# Reshaping a minibinder against an eCIS core domain-containing protein

The starting design is a 63-residue minibinder with four helices, draped over the helices, strands and loops of its target, an eCIS core domain-containing protein. All structures and outcomes here are computed, not measured in the lab.

The target's sequence: MLQQGRPLSLAESQLYQPYFQFSTLQKVRIIEGHTPFWLSKSMCAVVLGHRIYFREHAYQFGTPQGVELLAHELTHVEQYLSGMTIFKYLWAARKGYRQNPYEVEAYAKGAAVRAQIGLA

The starting binder: QEFTPAERRAYDIILQLLRENNGDGRFSGSSAFPQFLDEEEMKSFADKAIERLRELGLMEKFQ

Backbone model:
């Protein structure tokens, strides 16, 4: 049985409030240290619906890398809540993973949030 | 068209997630597919997977 995960902490919610819809931040659940069995050891995270799974020690709040990683994964949660489906994702993936507009958006958001937090 | 072993693994994950969500395709496996497929394999897989999901009638459930 999959764990339900924790909500964002107050600190996490406050940090990301300017960048994501309130409903995204309210509904997201984070599971650390437990990932789907099919996720290879080289992968640090996967998003399934509103749940973000991080491999143990992959995510550290307060680091630039952690800020970027969580922003990337929150983008996928927001995409899901806004109607993205695996079918839409696959249709977009006909251009490859790196050129998939959903992944382009997530990478861009991660970098932008990291840059803004680092400046603030 | 036949799946390679890597494509089969990726497709089976999609089917498992669909079963776990009662056919609801509202999930993202954003990091899952690169672990099995490079960029060119992803393009080919996407076409094959879409075709198979349409044949099963699953694409229409999300329209």
């Amino acid at each position: 049985m999959l764990q339900q995960g924790r909500p964002l902490s107050l600190a996490e919610s406050q940090l990301y409030q300017p960048y994501f819809q309130f409903s995204t931040l309210q509904k997201v659940r984070i599971i650390e240290g437990h990932t789907p069995f099919w996720l290879s050891k080289s992968m640090c995270a996967v998003v399934l619906g509103h749940r973000i799974y991080f491999r143990e020690h992959a995510y550290q709040f307060g680091t630039p890398q952690g800020v970027e990683l969580l922003a990337h994964e929150l983008t996928h949660v927001e995409q899901y809540l806004s109607g993205m489906t695996i079918f839409k994702y696959l249709w977009a993936a006909r251009k490859g993973y790196r050129q998939n507009p959903y992944e382009v958006e997530a990478y861009a958001k991660g970098a932008a949030v990291r840059a803004q937090i680092g400046l603030a | 068209q036949e799946f390679t072993p890597a494509e089969r693994r990726a497709y089976d994950i999609i089917l498992q997630l669909l079963r776990e969500n009662n056919g609801d395709g509202r999930f993202s496996g954003s990091s899952a597919f690169p672990q099995f497929l490079d960029e060119e394999e992803m393009k080919s897989f996407a076409d094959k997977a879409i075709e198979r999901l349409r044949e099963l009638g699953l694409m229409e459930k999300f329209q």

The binder's first helix rests on the target's W38, L48, I86, F87 and L90. A loop and the second helix pass over target Y80, H76 and Y89, the third helix follows the target from R98 back to F87, and the fourth also meets F87. Each candidate is built on the best design so far, the incumbent, and its substitutions carry forward only if it comes out ahead.

Is F33Y with E39M a gain or a loss for binding? A loss, the prediction says. Binder E39 hydrogen-bonds to the backbone of target Y97 and R98, which methionine's side chain cannot do; it leans on target G96 and Q99 instead. Binder F33 sits against target I86 and Y89, while tyrosine only grazes I86. Either change could be responsible.

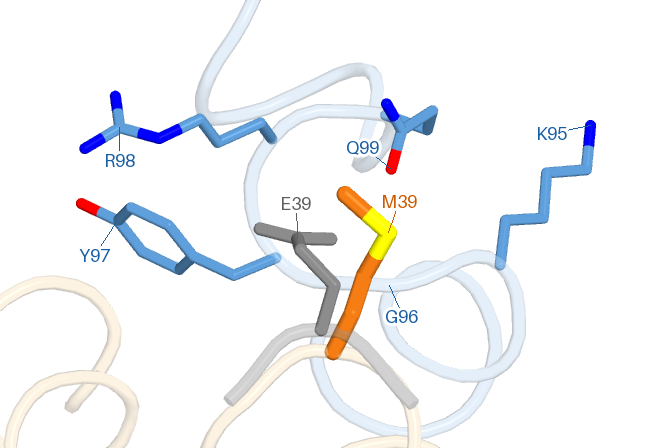
E39M beside target G96, Y97, R98 and Q99, with the old side chain gray, the new one orange and target residues blue. The close-ups each come from a single predicted structure, whose polar contacts are dashed; the text goes by what most predictions agree on, which may be fewer bonds.

Which way does binding move with I13A and M42R? Sharply downward, as modelled. Binder I13 touches target W38, and binder M42 lies against target A93 and G96. The candidate cannot be placed reliably, so its contacts are unknown, but shrinking one greasy side chain and charging another plausibly undermines both patches.

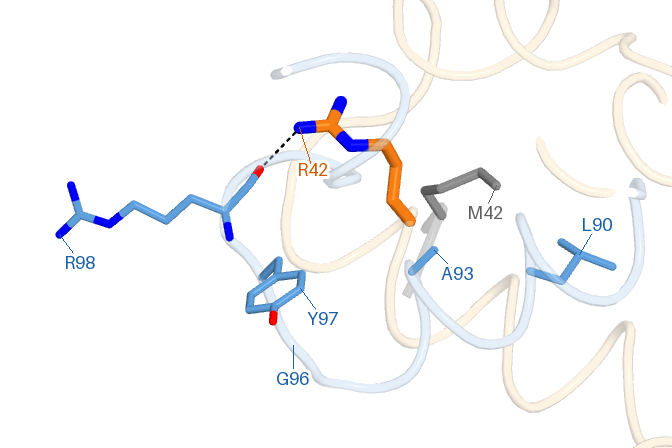
M42R near target L90, A93, G96 and Y97.

True or false: I13F with F62L would outperform the incumbent? True, by the prediction, and both substitutions carry forward. The larger F13 keeps target W38 and reaches target M43, while binder Q16, L17 and E20 also meet W38. At the binder's other end, L62 stays against target F87 and adds a backbone hydrogen bond to target T85. The gain could come from either end.

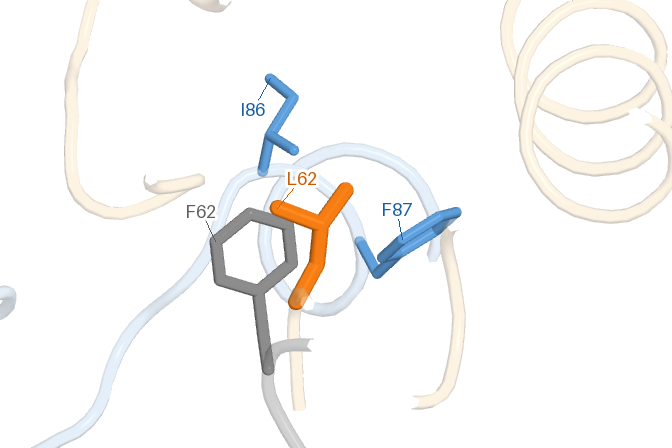
F62L with target I86 and F87, the old binder overlaid on the new pose.

Will F45M let the binder engage the target more strongly? No, it is expected to bind far less strongly, and no dependable pose emerges. Binder F45 only brushes target L90, so its contacts do not explain the drop. Perhaps the ring supports the binder's own fold in a way flexible methionine cannot.

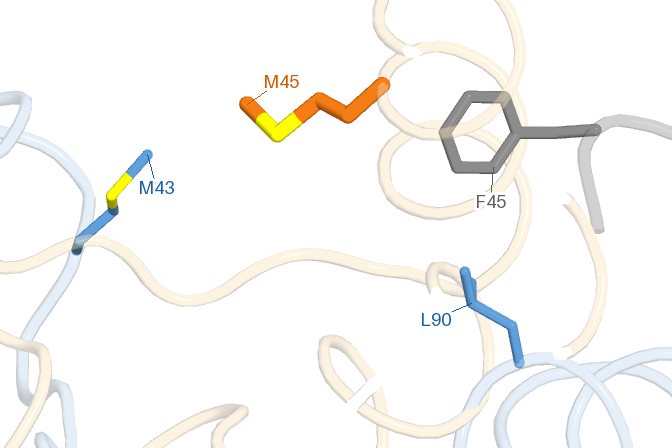
F45M overlaid on the earlier pose, with target M43 and L90.

Do L17V and A46L cost us anything? Yes, a great deal of predicted binding, and the candidate's placement becomes uncertain. Binder L17 spans target W38, V46 and L48, while binder A46 nestles against target A93 and R94. Valine may be too short for the first site, or leucine too bulky for the second.

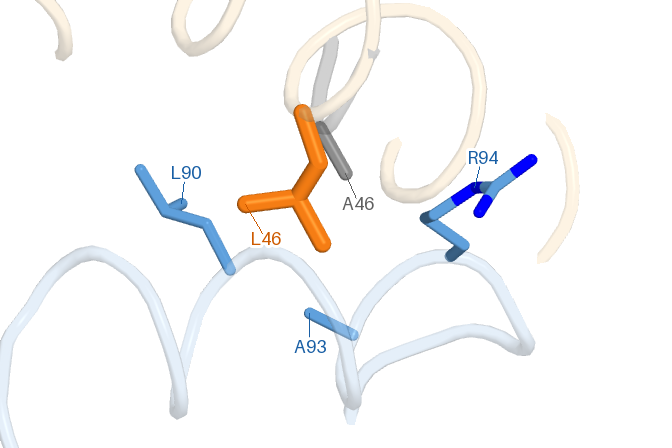
A46L overlaid on the earlier pose, with target L90, A93 and R94.

With P34A and E39D, would you call the result a stronger or weaker binder? Much weaker, as computed, with no trustworthy pose. Binder P34 rests on target Y97, and binder E39 bonds to the backbone of that same loop. Alanine gives up proline's rigidity and aspartate shortens the acid's reach, either of which might unsettle this corner.

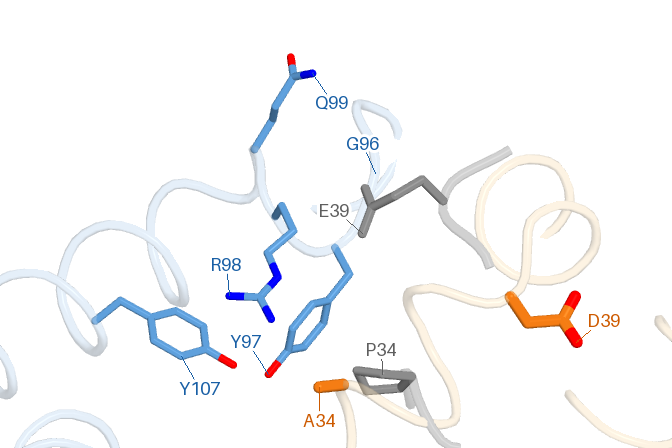
E39D and P34A overlaid on the earlier pose, with target G96, Y97, R98 and Q99.

Do F13I and K43R amount to a gain or a loss? A predicted loss. Back at isoleucine, binder position 13 keeps target W38 but loses target M43, and binder Q16 and E20 let go of W38. Arginine preserves lysine's charge and its contacts with target R94 and K95, but not G96. The result fits a useful role for F13 without isolating it.

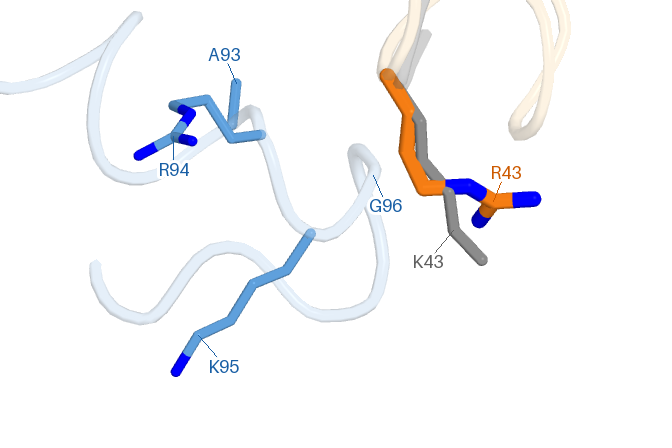
K43R alongside target R94, K95 and G96.

In which direction do R26W and D47E take binding? Downward, in the prediction. Tryptophan retains the backbone hydrogen bond to target G49 but gives up arginine's contact with target Y80. Binder D47 forms a salt bridge with target R94, which the longer glutamate hardly touches. Keeping a charge does not guarantee keeping its geometry, though either substitution may account for the decline.

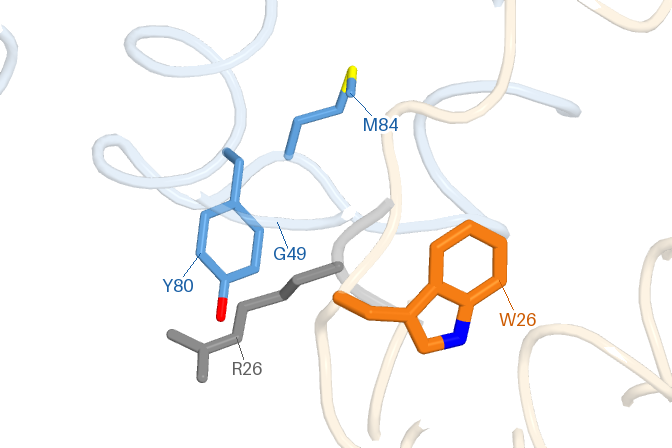
R26W with target G49, Y80 and M84.

True or false: A46L with L62V would beat the incumbent? False, it is predicted to fall far short, and it finds no convincing pose. Valine replaces a leucine that lies against target F87, while leucine again replaces the small alanine facing target A93 and R94. A second steep fall involving A46L suggests crowding there, although neither candidate tests it alone.

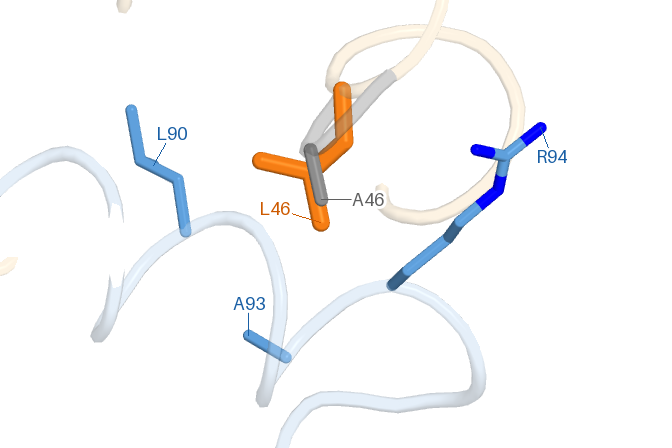
A46L facing target L90, A93 and R94.

Will F33L and E39T give a firmer hold on the target? No, the modelled hold is about the same, so neither is kept. Leucine touches target Y89 as phenylalanine does. Threonine loses glutamate's hydrogen bonds and only skims target Y97 and Q99, while binder G29 and Q35 gain bonds to the backbone of target V47 and S40. Those may compensate, so glutamate appears replaceable in this setting.

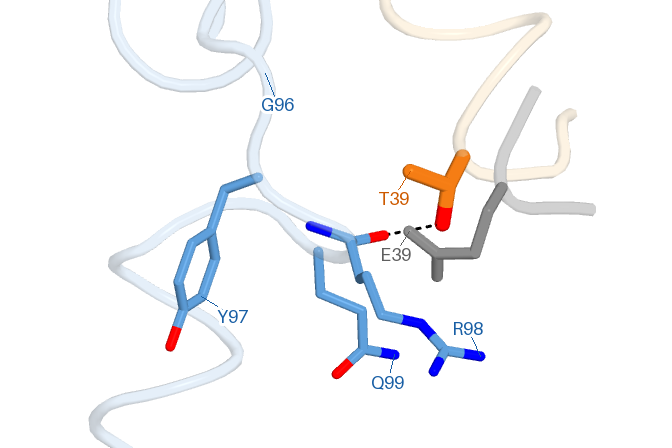
E39T next to target G96, Y97, R98 and Q99.

Does S28N cost any binding? No, predicted binding holds level, and the incumbent stays. Serine pairs its backbone with target V47 and touches target H76. Asparagine shifts that pairing to target G49, bonds to the backbone of G49 and H76, and reaches Y80. Meanwhile binder Q16 and L17 lose target W38, possibly cancelling the local gain.

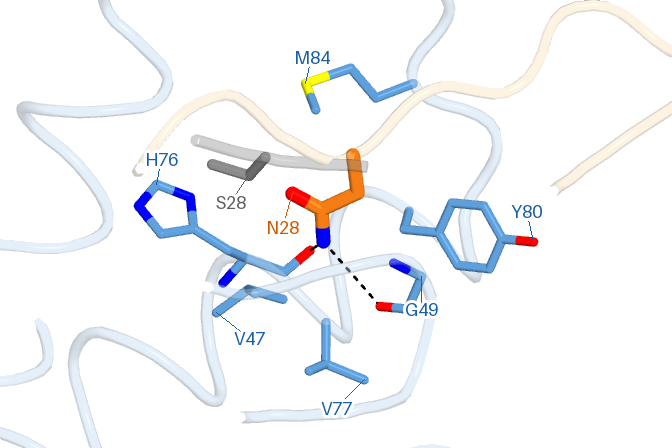
S28N among target V47, G49, H76 and Y80.

Would S28M with F36V make a stronger or weaker binder? Weaker, by the computation. Methionine keeps serine's contacts and spreads onto target Q79, Y80 and M84. Valine touches target W38 where phenylalanine meets M43, and the binder's first helix loses some contacts while gaining others. The contacts offer no clear explanation, and a broader footprint at one position evidently need not improve the whole.

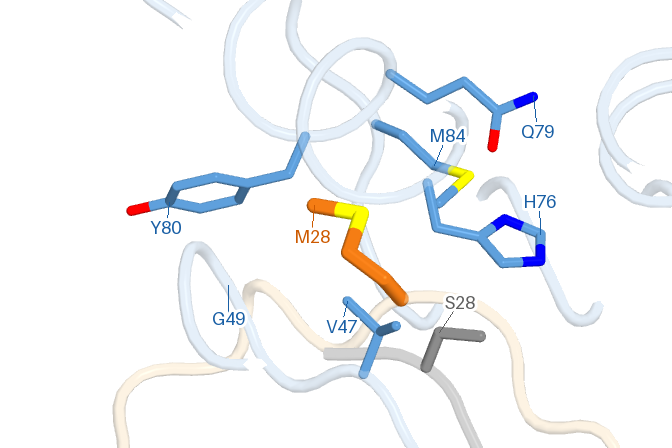
S28M among target V47, H76, Q79, Y80 and M84.

Is F27Y a gain or a loss? Seemingly neither: the prediction is a wash, and phenylalanine stays. Binder F27 lies on target L48 and I86, whereas tyrosine lies on target T85, I86 and Y89 and pairs its backbone with M84. The site appears to accept either ring, with no evident reward for the hydroxyl.

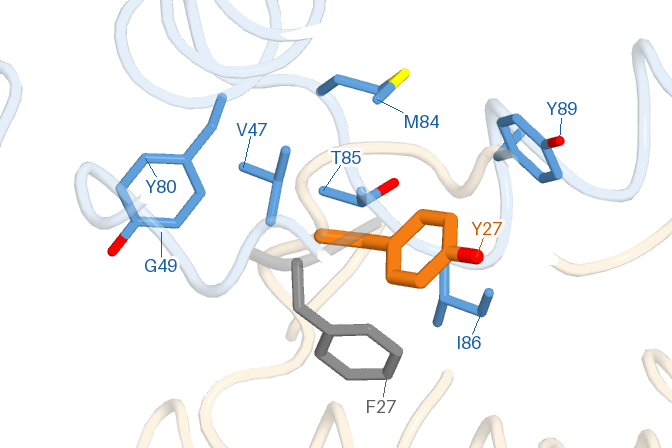
F27Y with target M84, T85, I86 and Y89.

Where does binding go with G25P and L56E? Far upward, as predicted, making this the new incumbent. Proline has no backbone hydrogen to donate; it loses glycine's bond to target I86 and only grazes M84, T85 and I86. Binder position 56 has no lasting target contact before or after. Elsewhere, binder L18 gains target I86 and binder G29 pairs with the backbone of target V47, while some contacts with target W38 and M43 disappear. These trades hardly explain so large a gain. Proline may stiffen the loop usefully, or glutamate may suit the binder's surface better than leucine.

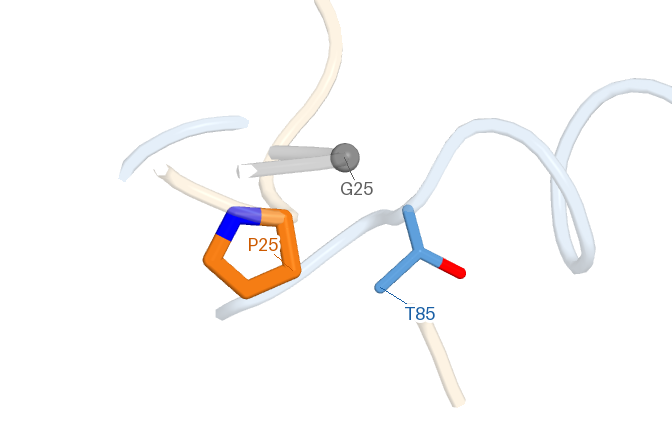
G25P near target T85, the old binder overlaid on the new pose.

True or false: D24P with R26P would outdo the incumbent? False, it is expected to bind less well. Binder D24 and R26 both hydrogen-bond to target Y80. P24 makes no persistent contact, and P26 touches Y80 without that bond, though its backbone pairs with target G49. The lost polar contacts or an overly constrained loop could explain the drop.

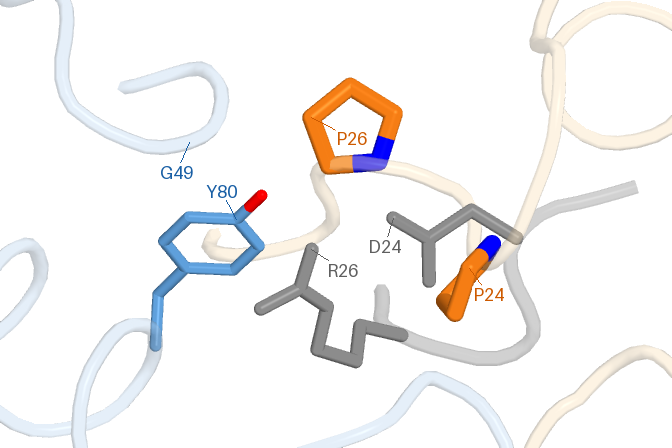
R26P and D24P with target G49 and Y80, the old binder overlaid on the new pose.

Will G29M and S30G help the binder engage more strongly? No, less strongly, as modelled. Binder G29 pairs with the backbone of target V47, while binder S30 touches target Y89 and hydrogen-bonds to E103. Their replacements manage only glancing contacts. Glycine permits unusual backbone angles, so moving it along by one position may spoil the turn into the second helix.

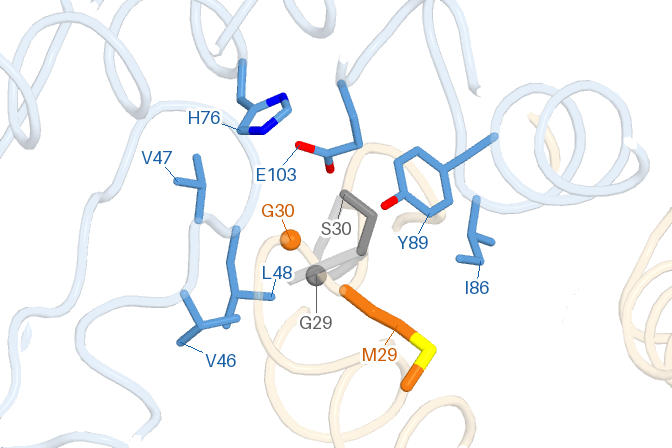
S30G and G29M among target V47, H76, Y89 and E103.

Does S31D cost us anything? No, it gains predicted binding and is carried forward. Aspartate keeps serine's contact with target V46 and adds a hydrogen bond to the backbone of target V47. Binder F33 and L37 gain backbone bonds to target Y97, though binder S30 loses its bond to target E103. The added bonds seem to outweigh both that loss and the closeness of the target's negatively charged E73.

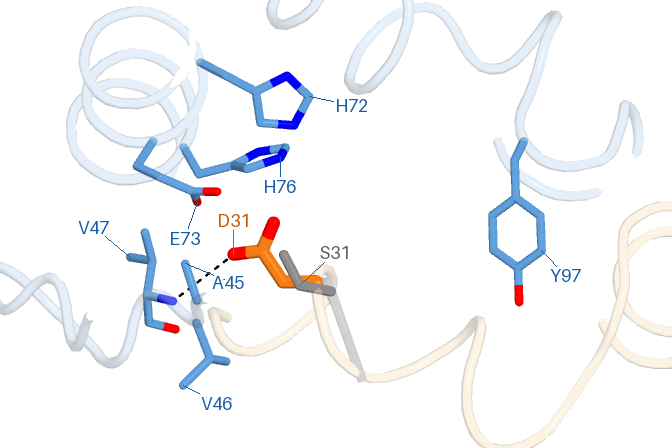
S31D beside target V46, V47, E73 and Y97.

With Q35E and L62F, is the binder stronger or weaker? Far weaker, in the prediction. Glutamine bonds to the backbone of target W38 and S40; glutamate, whose side chain cannot donate a hydrogen bond, turns to target S42 and M43. Binder F62 touches target T85 but loses leucine's backbone bond to it and its contact with I86. Phenylalanine is tolerated here in the starting design, which casts suspicion on Q35E without settling the matter.

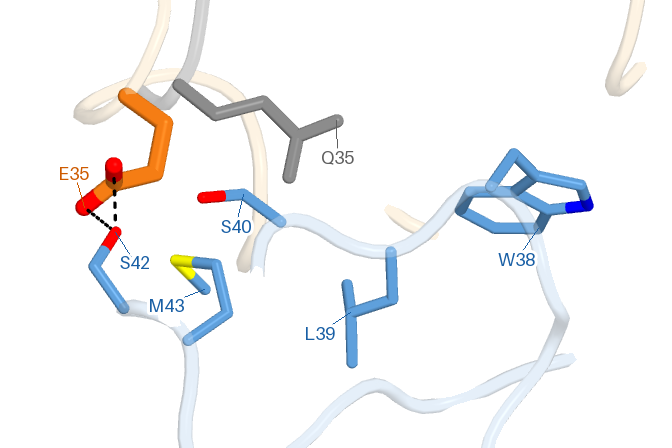
Q35E with target W38, S40, S42 and M43.

The best design overall carries I13F, G25P, S31D, L56E and F62L. It is predicted to bind far better than the start, and its interface is modelled with confidence.

Its sequence: QEFTPAERRAYDFILQLLRENNGDPRFSGSDAFPQFLDEEEMKSFADKAIERLREEGLMEKLQ

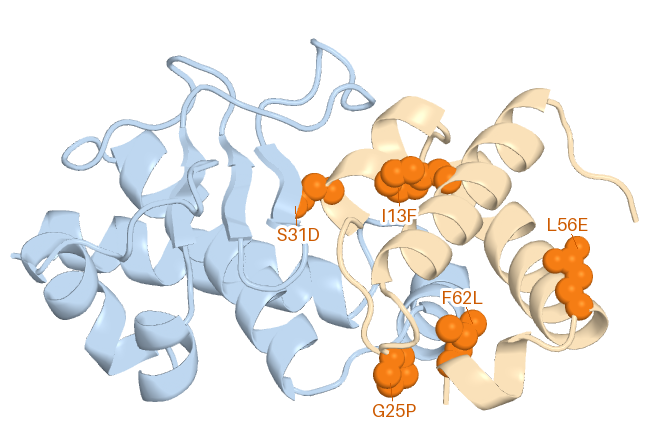
The whole final complex, with the target pale blue, the binder pale orange and side chains that differ from the start as orange spheres.

So what does this target want? The predictions favor hydrophobic cover for its I86, F87, L90 and W91, supplied by binder I14, L18, I50, M59 and L62, with binder F13 against target W38. Around target Y89, binder position 27 accepts either phenylalanine or tyrosine, and position 33 appears to suit phenylalanine or leucine. Along target A93 to G96, the favored arrangement is the binder's uncharged M42, small A46 and salt-bridging D47.

The predictions also favor well-placed hydrogen bonds: binder D24 and R26 to target Y80, binder G29 and D31 to the backbone of target V47, and binder Q35 to that of target W38 and S40. Binder E39 bonds to the backbone of target Y97 and R98, though threonine is tolerated alongside F33L. S31D is the only gain isolated to one substitution; the largest belongs jointly to G25P and L56E, which scarcely touch the target.

The modelled outcomes argue against methionine in place of binder F45. Less certainly, because the substitutions come in pairs, they also warn against bulk at binder position 46, smaller side chains at 13 and 17, new charges at 35 and 42, prolines at 24 and 26, and giving up G29 or P34.